The target is a bacterial DUF433 domain-containing protein.

Target sequence: MTQDKLWERISVDPNICHGKPCFKGTRVMLSIVLDSLAEGATPAEILADYPTLKSEDIQAALVYASPVSGTPLPYGA

Starting nanobody, numbered sequentially along the chain: QLQLVESGGGLVQAGGSMRLSCAASKVIRLYIMGWHRQAPGKQRELVAKIDSFGTYYADSVKGRFTISRDNTKNTVYLQMNSLKVEDTAVYYCAAERYDGSDDYWGQGTQVTVSS

Every structure and every effect on binding described here is predicted by computation, not measured.

The first variant is R29I+F53H. In the binder's CDR1, R29 lies against target D35, S36 and E39 and forms a salt bridge with E39, while F53 in CDR2 touches target H18 and M29. The variant ranks far below the start, which remains the working design. No reliable complex is predicted. Losing the salt bridge and putting a hydrophobic group beside acidic residues could be costly, but the two mutations cannot be judged separately.

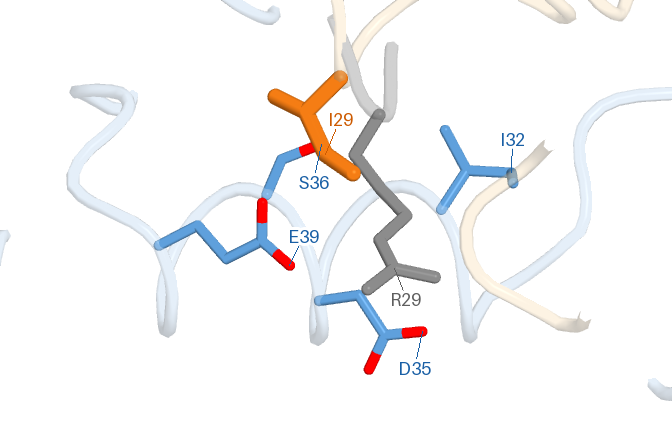
R29I near target I32, D35, S36 and E39, with the old side chain gray, the new one orange and target residues blue. Here and below, any dashes link polar atoms that lie close in one sampled model; only those that persist from model to model count as bonds in the text.

R29Y+D99S replaces the same arginine along with D99, a CDR3 residue that rests against target Y50. The predicted effect is strongly negative, and the model cannot place the binder with confidence. Each loop loses a charged side chain that touches the target, so either change could be responsible.

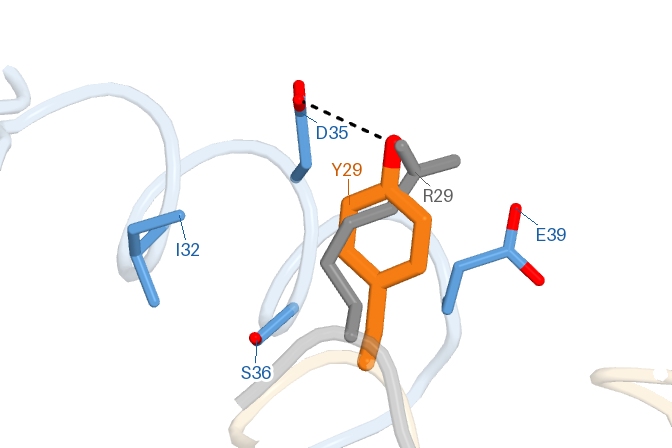
R29Y beside target I32, D35, S36 and E39.

R29H+Y98F again alters the partner of target E39, and also takes the hydroxyl off binder Y98, which contacts target I32 and makes a backbone hydrogen bond to target Y50. By the model, this variant is much less likely to bind. Phenylalanine could in principle preserve those tyrosine contacts, but there is no trustworthy pose in which to check.

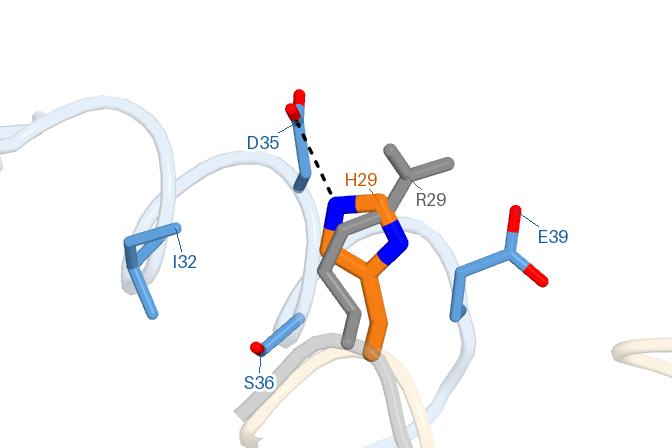
R29H with target I32, D35, S36 and E39.

In F53Y+R97T, the binder ring next to target H18 and M29 gains a hydroxyl. Threonine replaces R97 in CDR3, which touches target D49 and Y50 and hydrogen-bonds to the D49 backbone. The modelled interaction gets stronger, and this becomes the working design.

Y53 now hydrogen-bonds to the backbone of target R27 and still touches M29, while T97 keeps the packing on target D49 and Y50 without the hydrogen bond. Elsewhere, binder S101 meets target P51, binder N71 leaves target E39, and binder D102 comes close to the like-charged target D49. The gain may come from the new hydrogen bond, from CDR3 settling around a smaller residue, or from both.

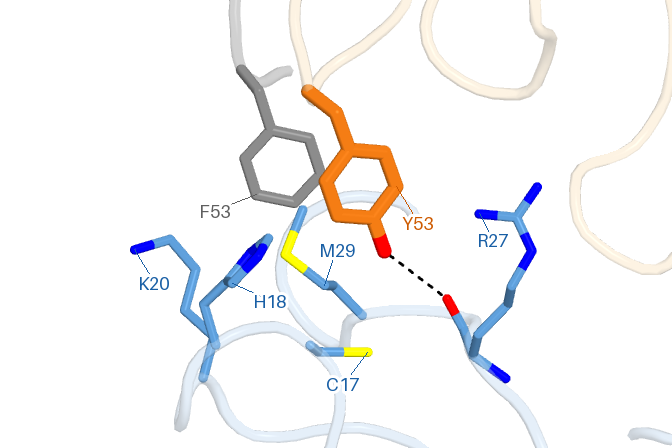
F53Y among target C17, H18, K20, R27 and M29.

Y53E+D99Y changes the tyrosine that contacts target R27 and M29, together with binder D99, which now hydrogen-bonds to target T52 as well as touching Y50. The pair is expected to hurt badly and yields no dependable complex. Glutamate brings negative charge to a new spot near a largely acidic site, and tyrosine may be too bulky for the aspartate's place.

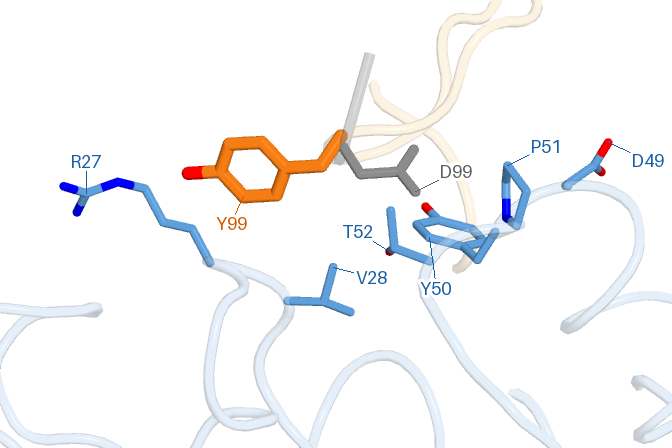
D99Y near target R27, V28, D49, Y50, P51 and T52.

D99T changes only the binder aspartate that contacts target Y50 and T52. It ranks far lower than the working design, with no confidently predicted binding mode. Threonine can form hydrogen bonds too, so the result suggests that the carboxylate's charge or geometry matters more than polarity alone.

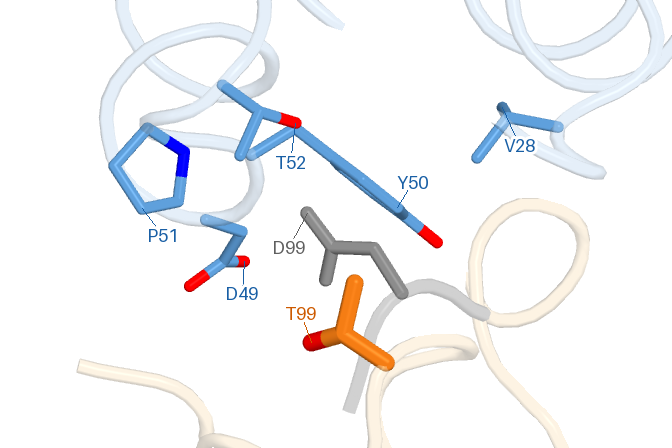
D99T laid onto the earlier design's pose, with target V28, D49, Y50, P51 and T52.

R29H+Y31H acts on CDR1, where R29 touches target D35 and pairs with E39, and Y31 both packs against and hydrogen-bonds to target D49. The modelled interaction becomes much weaker, and the binder's placement is uncertain. Histidine is shorter than either residue and usually neutral, so it may serve these acidic partners less well.

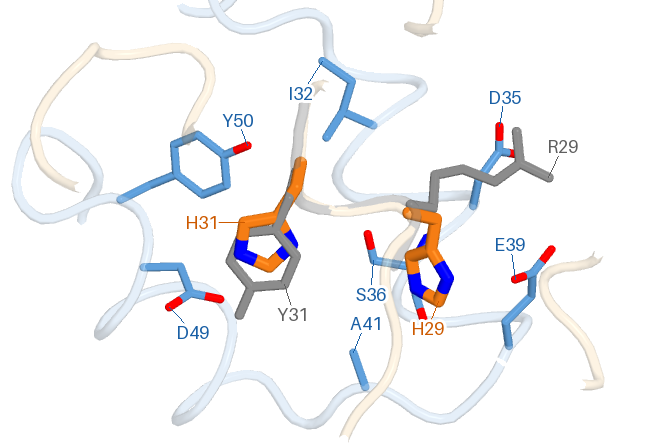
R29H+Y31H with target residues including D35, E39, D49 and Y50.

L30I swaps a CDR1 leucine for its isomer. L30 sits among target S36, I46 and Y50 and makes a backbone hydrogen bond to Y50. The predicted effect is large and negative, and no convincing pose emerges. Size and hydrophobicity hardly change, which points to shape: isoleucine branches next to the backbone and may disturb the packing or the loop's conformation.

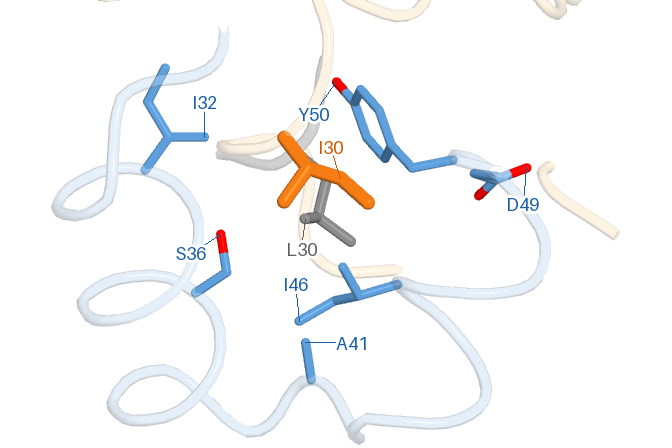
L30I among target I32, S36, A41, I46, D49 and Y50.

D99S puts a small hydroxyl side chain in place of the aspartate beside target Y50 and T52. The model makes this variant far less likely to bind and finds no reliable arrangement for it. Serine lacks threonine's branch yet fares similarly, so the missing carboxylate is the likelier cause in both cases.

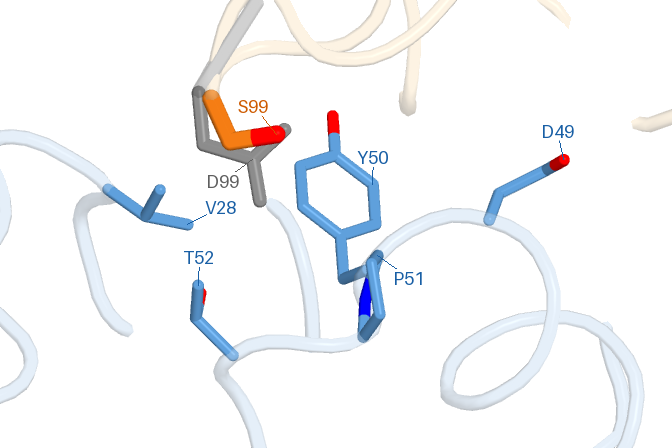
D99S overlaid on the earlier design's pose, near target V28, D49, Y50, P51 and T52.

Next, R29H alone replaces the arginine that touches target D35 and forms the salt bridge to E39. It ranks lower and is not kept. H29 still touches both acids and hydrogen-bonds to D35, while binder framework residue N71 gains packing and a hydrogen bond with target E39. These contacts apparently do not make up for the arginine. The drop is milder than for R29H+Y31H, suggesting that Y31H adds harm in that pair.

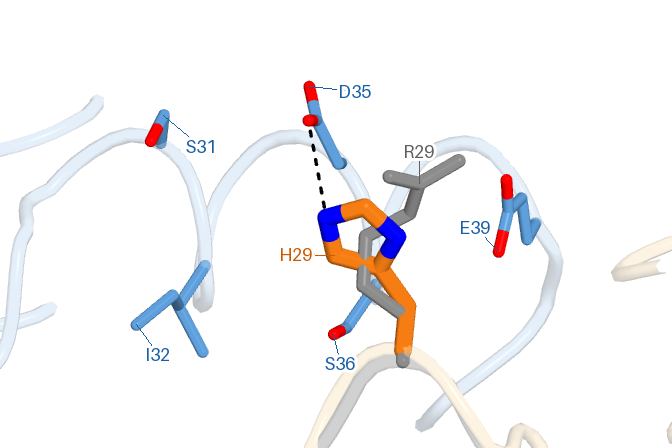
R29H beside target S31, I32, D35, S36 and E39.

R29S+Y53T shortens both the arginine at target D35 and E39 and the tyrosine at target R27 and M29. The predicted effect is positive, and both mutations enter the working design. S29 hydrogen-bonds to target E39, whereas T53 has no lasting contact with the target.

Neither the salt bridge nor the CDR2 ring is therefore essential in the model. A short polar residue may let CDR1 sit more comfortably without immobilizing a long, flexible side chain, but neither mutation is tested alone, so the credit belongs to the pair.

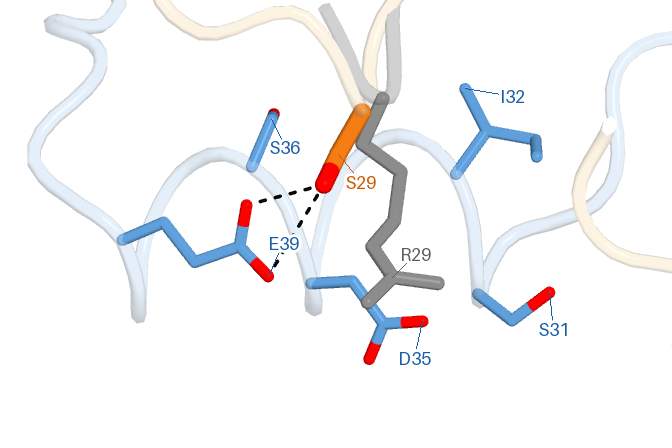
R29S near target S31, I32, D35, S36 and E39.

T97M+Y98I changes neighbors in CDR3. T97 lies against target D49 and Y50, while Y98 touches target I32 and Y50 and keeps its backbone hydrogen bond to Y50. Together the mutations are expected to hurt severely. With no credible complex to inspect, crowding by methionine and loss of the aromatic ring both remain possible causes.

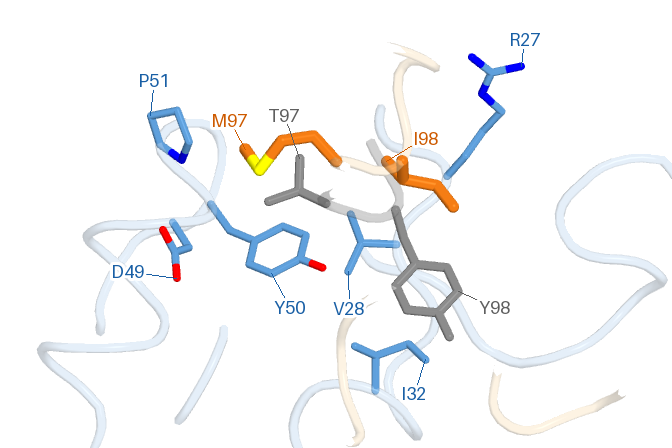
T97M+Y98I laid onto the earlier design's pose, with target residues including I32, D49 and Y50.

Y98I by itself replaces the ring that meets target I32 and Y50. It also ranks far lower and leaves the pose unresolved, so this mutation is enough to cause a large drop without T97M. A branched aliphatic side chain probably cannot reproduce the reach and flat packing surface of tyrosine.

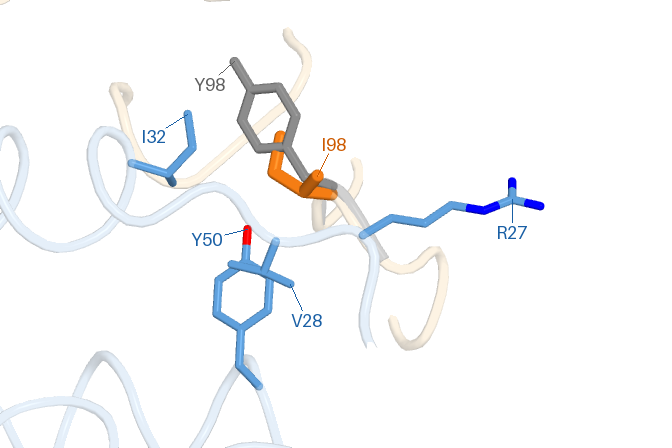
Y98I among target R27, V28, I32 and Y50.

S29Y+L30W places aromatic rings in CDR1, where S29 hydrogen-bonds to target E39 and L30 rests among target S36, I46 and Y50. Predicted binding weakens sharply, and the model settles on no clear complex. The rings may be too large for the space along these target helices, though their separate effects are unknown.

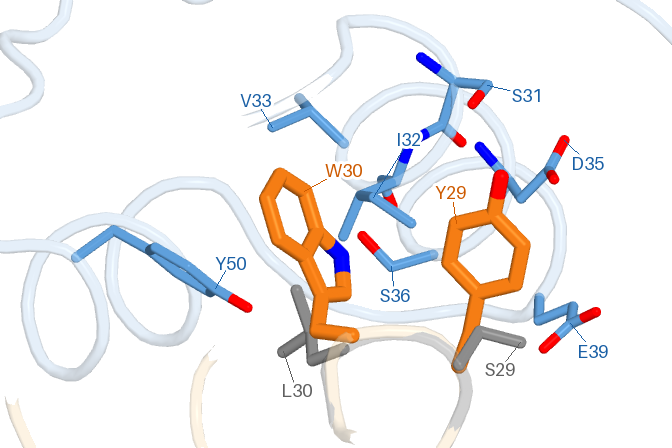
S29Y+L30W overlaid on the earlier design's pose, with target residues including I32, D35, S36, E39 and Y50.

D102R reverses the charge of a CDR3 aspartate that lies close to target D49. The variant is more likely to bind, by the model, and becomes the working design. R102 hydrogen-bonds to the backbone of target A48 and lies against target D49 and P51. The likely benefit is twofold: repulsion between neighboring acids is removed, and a longer side chain reaches new contacts. No salt bridge to D49 is seen, despite the opposite charges.

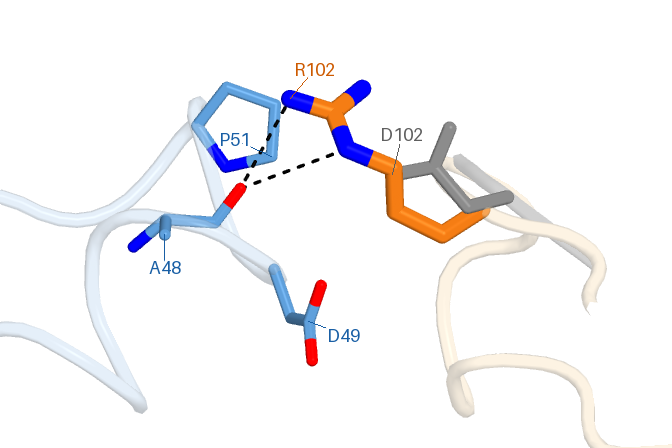
D102R next to target A48, D49 and P51.

S29R+G100Y returns arginine in place of the serine bonded to target E39, and adds a ring at G100, a CDR3 residue with no stable target contact. The predicted effect is strongly negative.

R29 forms salt bridges with target D35 and E39, while Y100 finds no steady partner. Binder L30 gains contact with target D35, and binder S101 hydrogen-bonds to the target's D49 backbone, but binder V27 loses its packing on target S36, G40 and A41. Arginine may displace CDR1, or CDR3 may need glycine's flexibility. Either way, added salt bridges do not guarantee a higher rank.

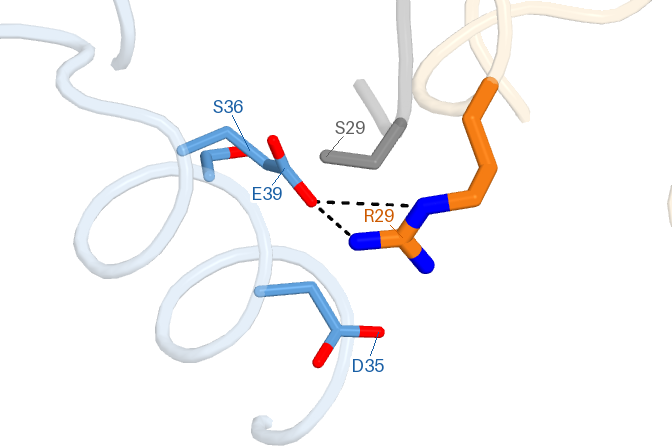
S29R with target D35, S36 and E39.

V27M+L30G lengthens the CDR1 valine lying on target S36, E39, G40 and A41, and removes the leucine side chain from among target S36, I46 and Y50. The variant ranks far lower, with no well-defined binding mode. Glycine probably leaves a gap and loosens the loop, while methionine may not fit where the compact valine does.

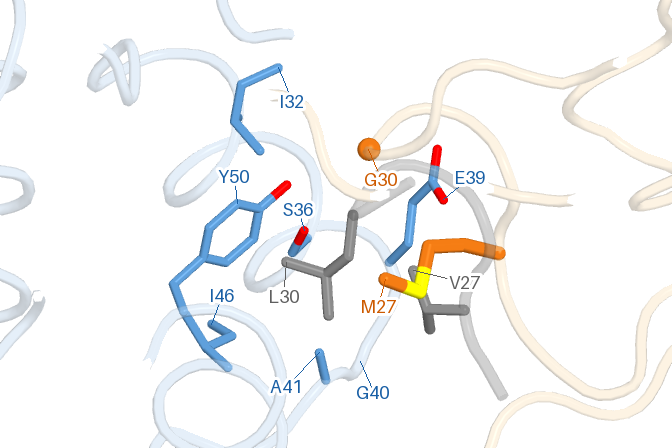
V27M+L30G among target I32, S36, E39, G40, A41, I46 and Y50.

The best design overall carries R29S+F53T+R97T+D102R relative to the start. It ranks far higher than the starting nanobody, and its interface is predicted with confidence.

Final sequence: QLQLVESGGGLVQAGGSMRLSCAASKVISLYIMGWHRQAPGKQRELVAKIDSTGTYYADSVKGRFTISRDNTKNTVYLQMNSLKVEDTAVYYCAAETYDGSRDYWGQGTQVTVSS

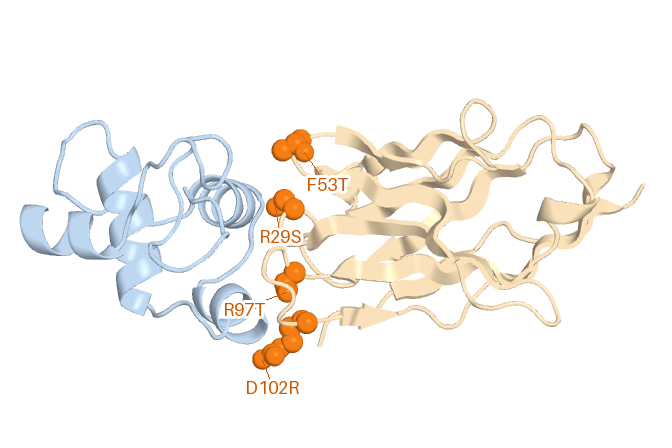
The whole final complex, with the target pale blue, the binder pale orange and side chains that differ from the start as orange spheres.

The predictions favor a binder that holds this target mainly through CDR1 and CDR3. In CDR1, compact V27 covers the target surface at S36 and E39 to A41, and L30 fits against target S36, I46 and Y50, where even isoleucine is a poor substitute. A small polar S29, favored in combination with T53, hydrogen-bonds to target E39, as does framework N71. Binder position 53 need not contact the target at all.

Around target D49 and Y50, the favored design offers hydrogen bonds from Y31 and Y104, packing from T97, and backbone hydrogen bonds from L30 and Y98. The model prefers tyrosine to isoleucine at binder position 98, against target I32, and aspartate at 99, bonded to target T52. At 102 it prefers arginine to an acid facing target D49, with binder S101 alongside on target P51. Charge is thus best judged locally, since one CDR3 aspartate is worth keeping and another is worth replacing.

The clearest changes to avoid are altering the leucine's shape at binder position 30, trading the ring at 98 for a branched side chain, removing the carboxylate at 99 and, less severely, placing histidine at 29. Larger residues at 27, 29, 30, 97 and 100 also appear in low-ranking variants, but only alongside other mutations, so the case against each is less certain.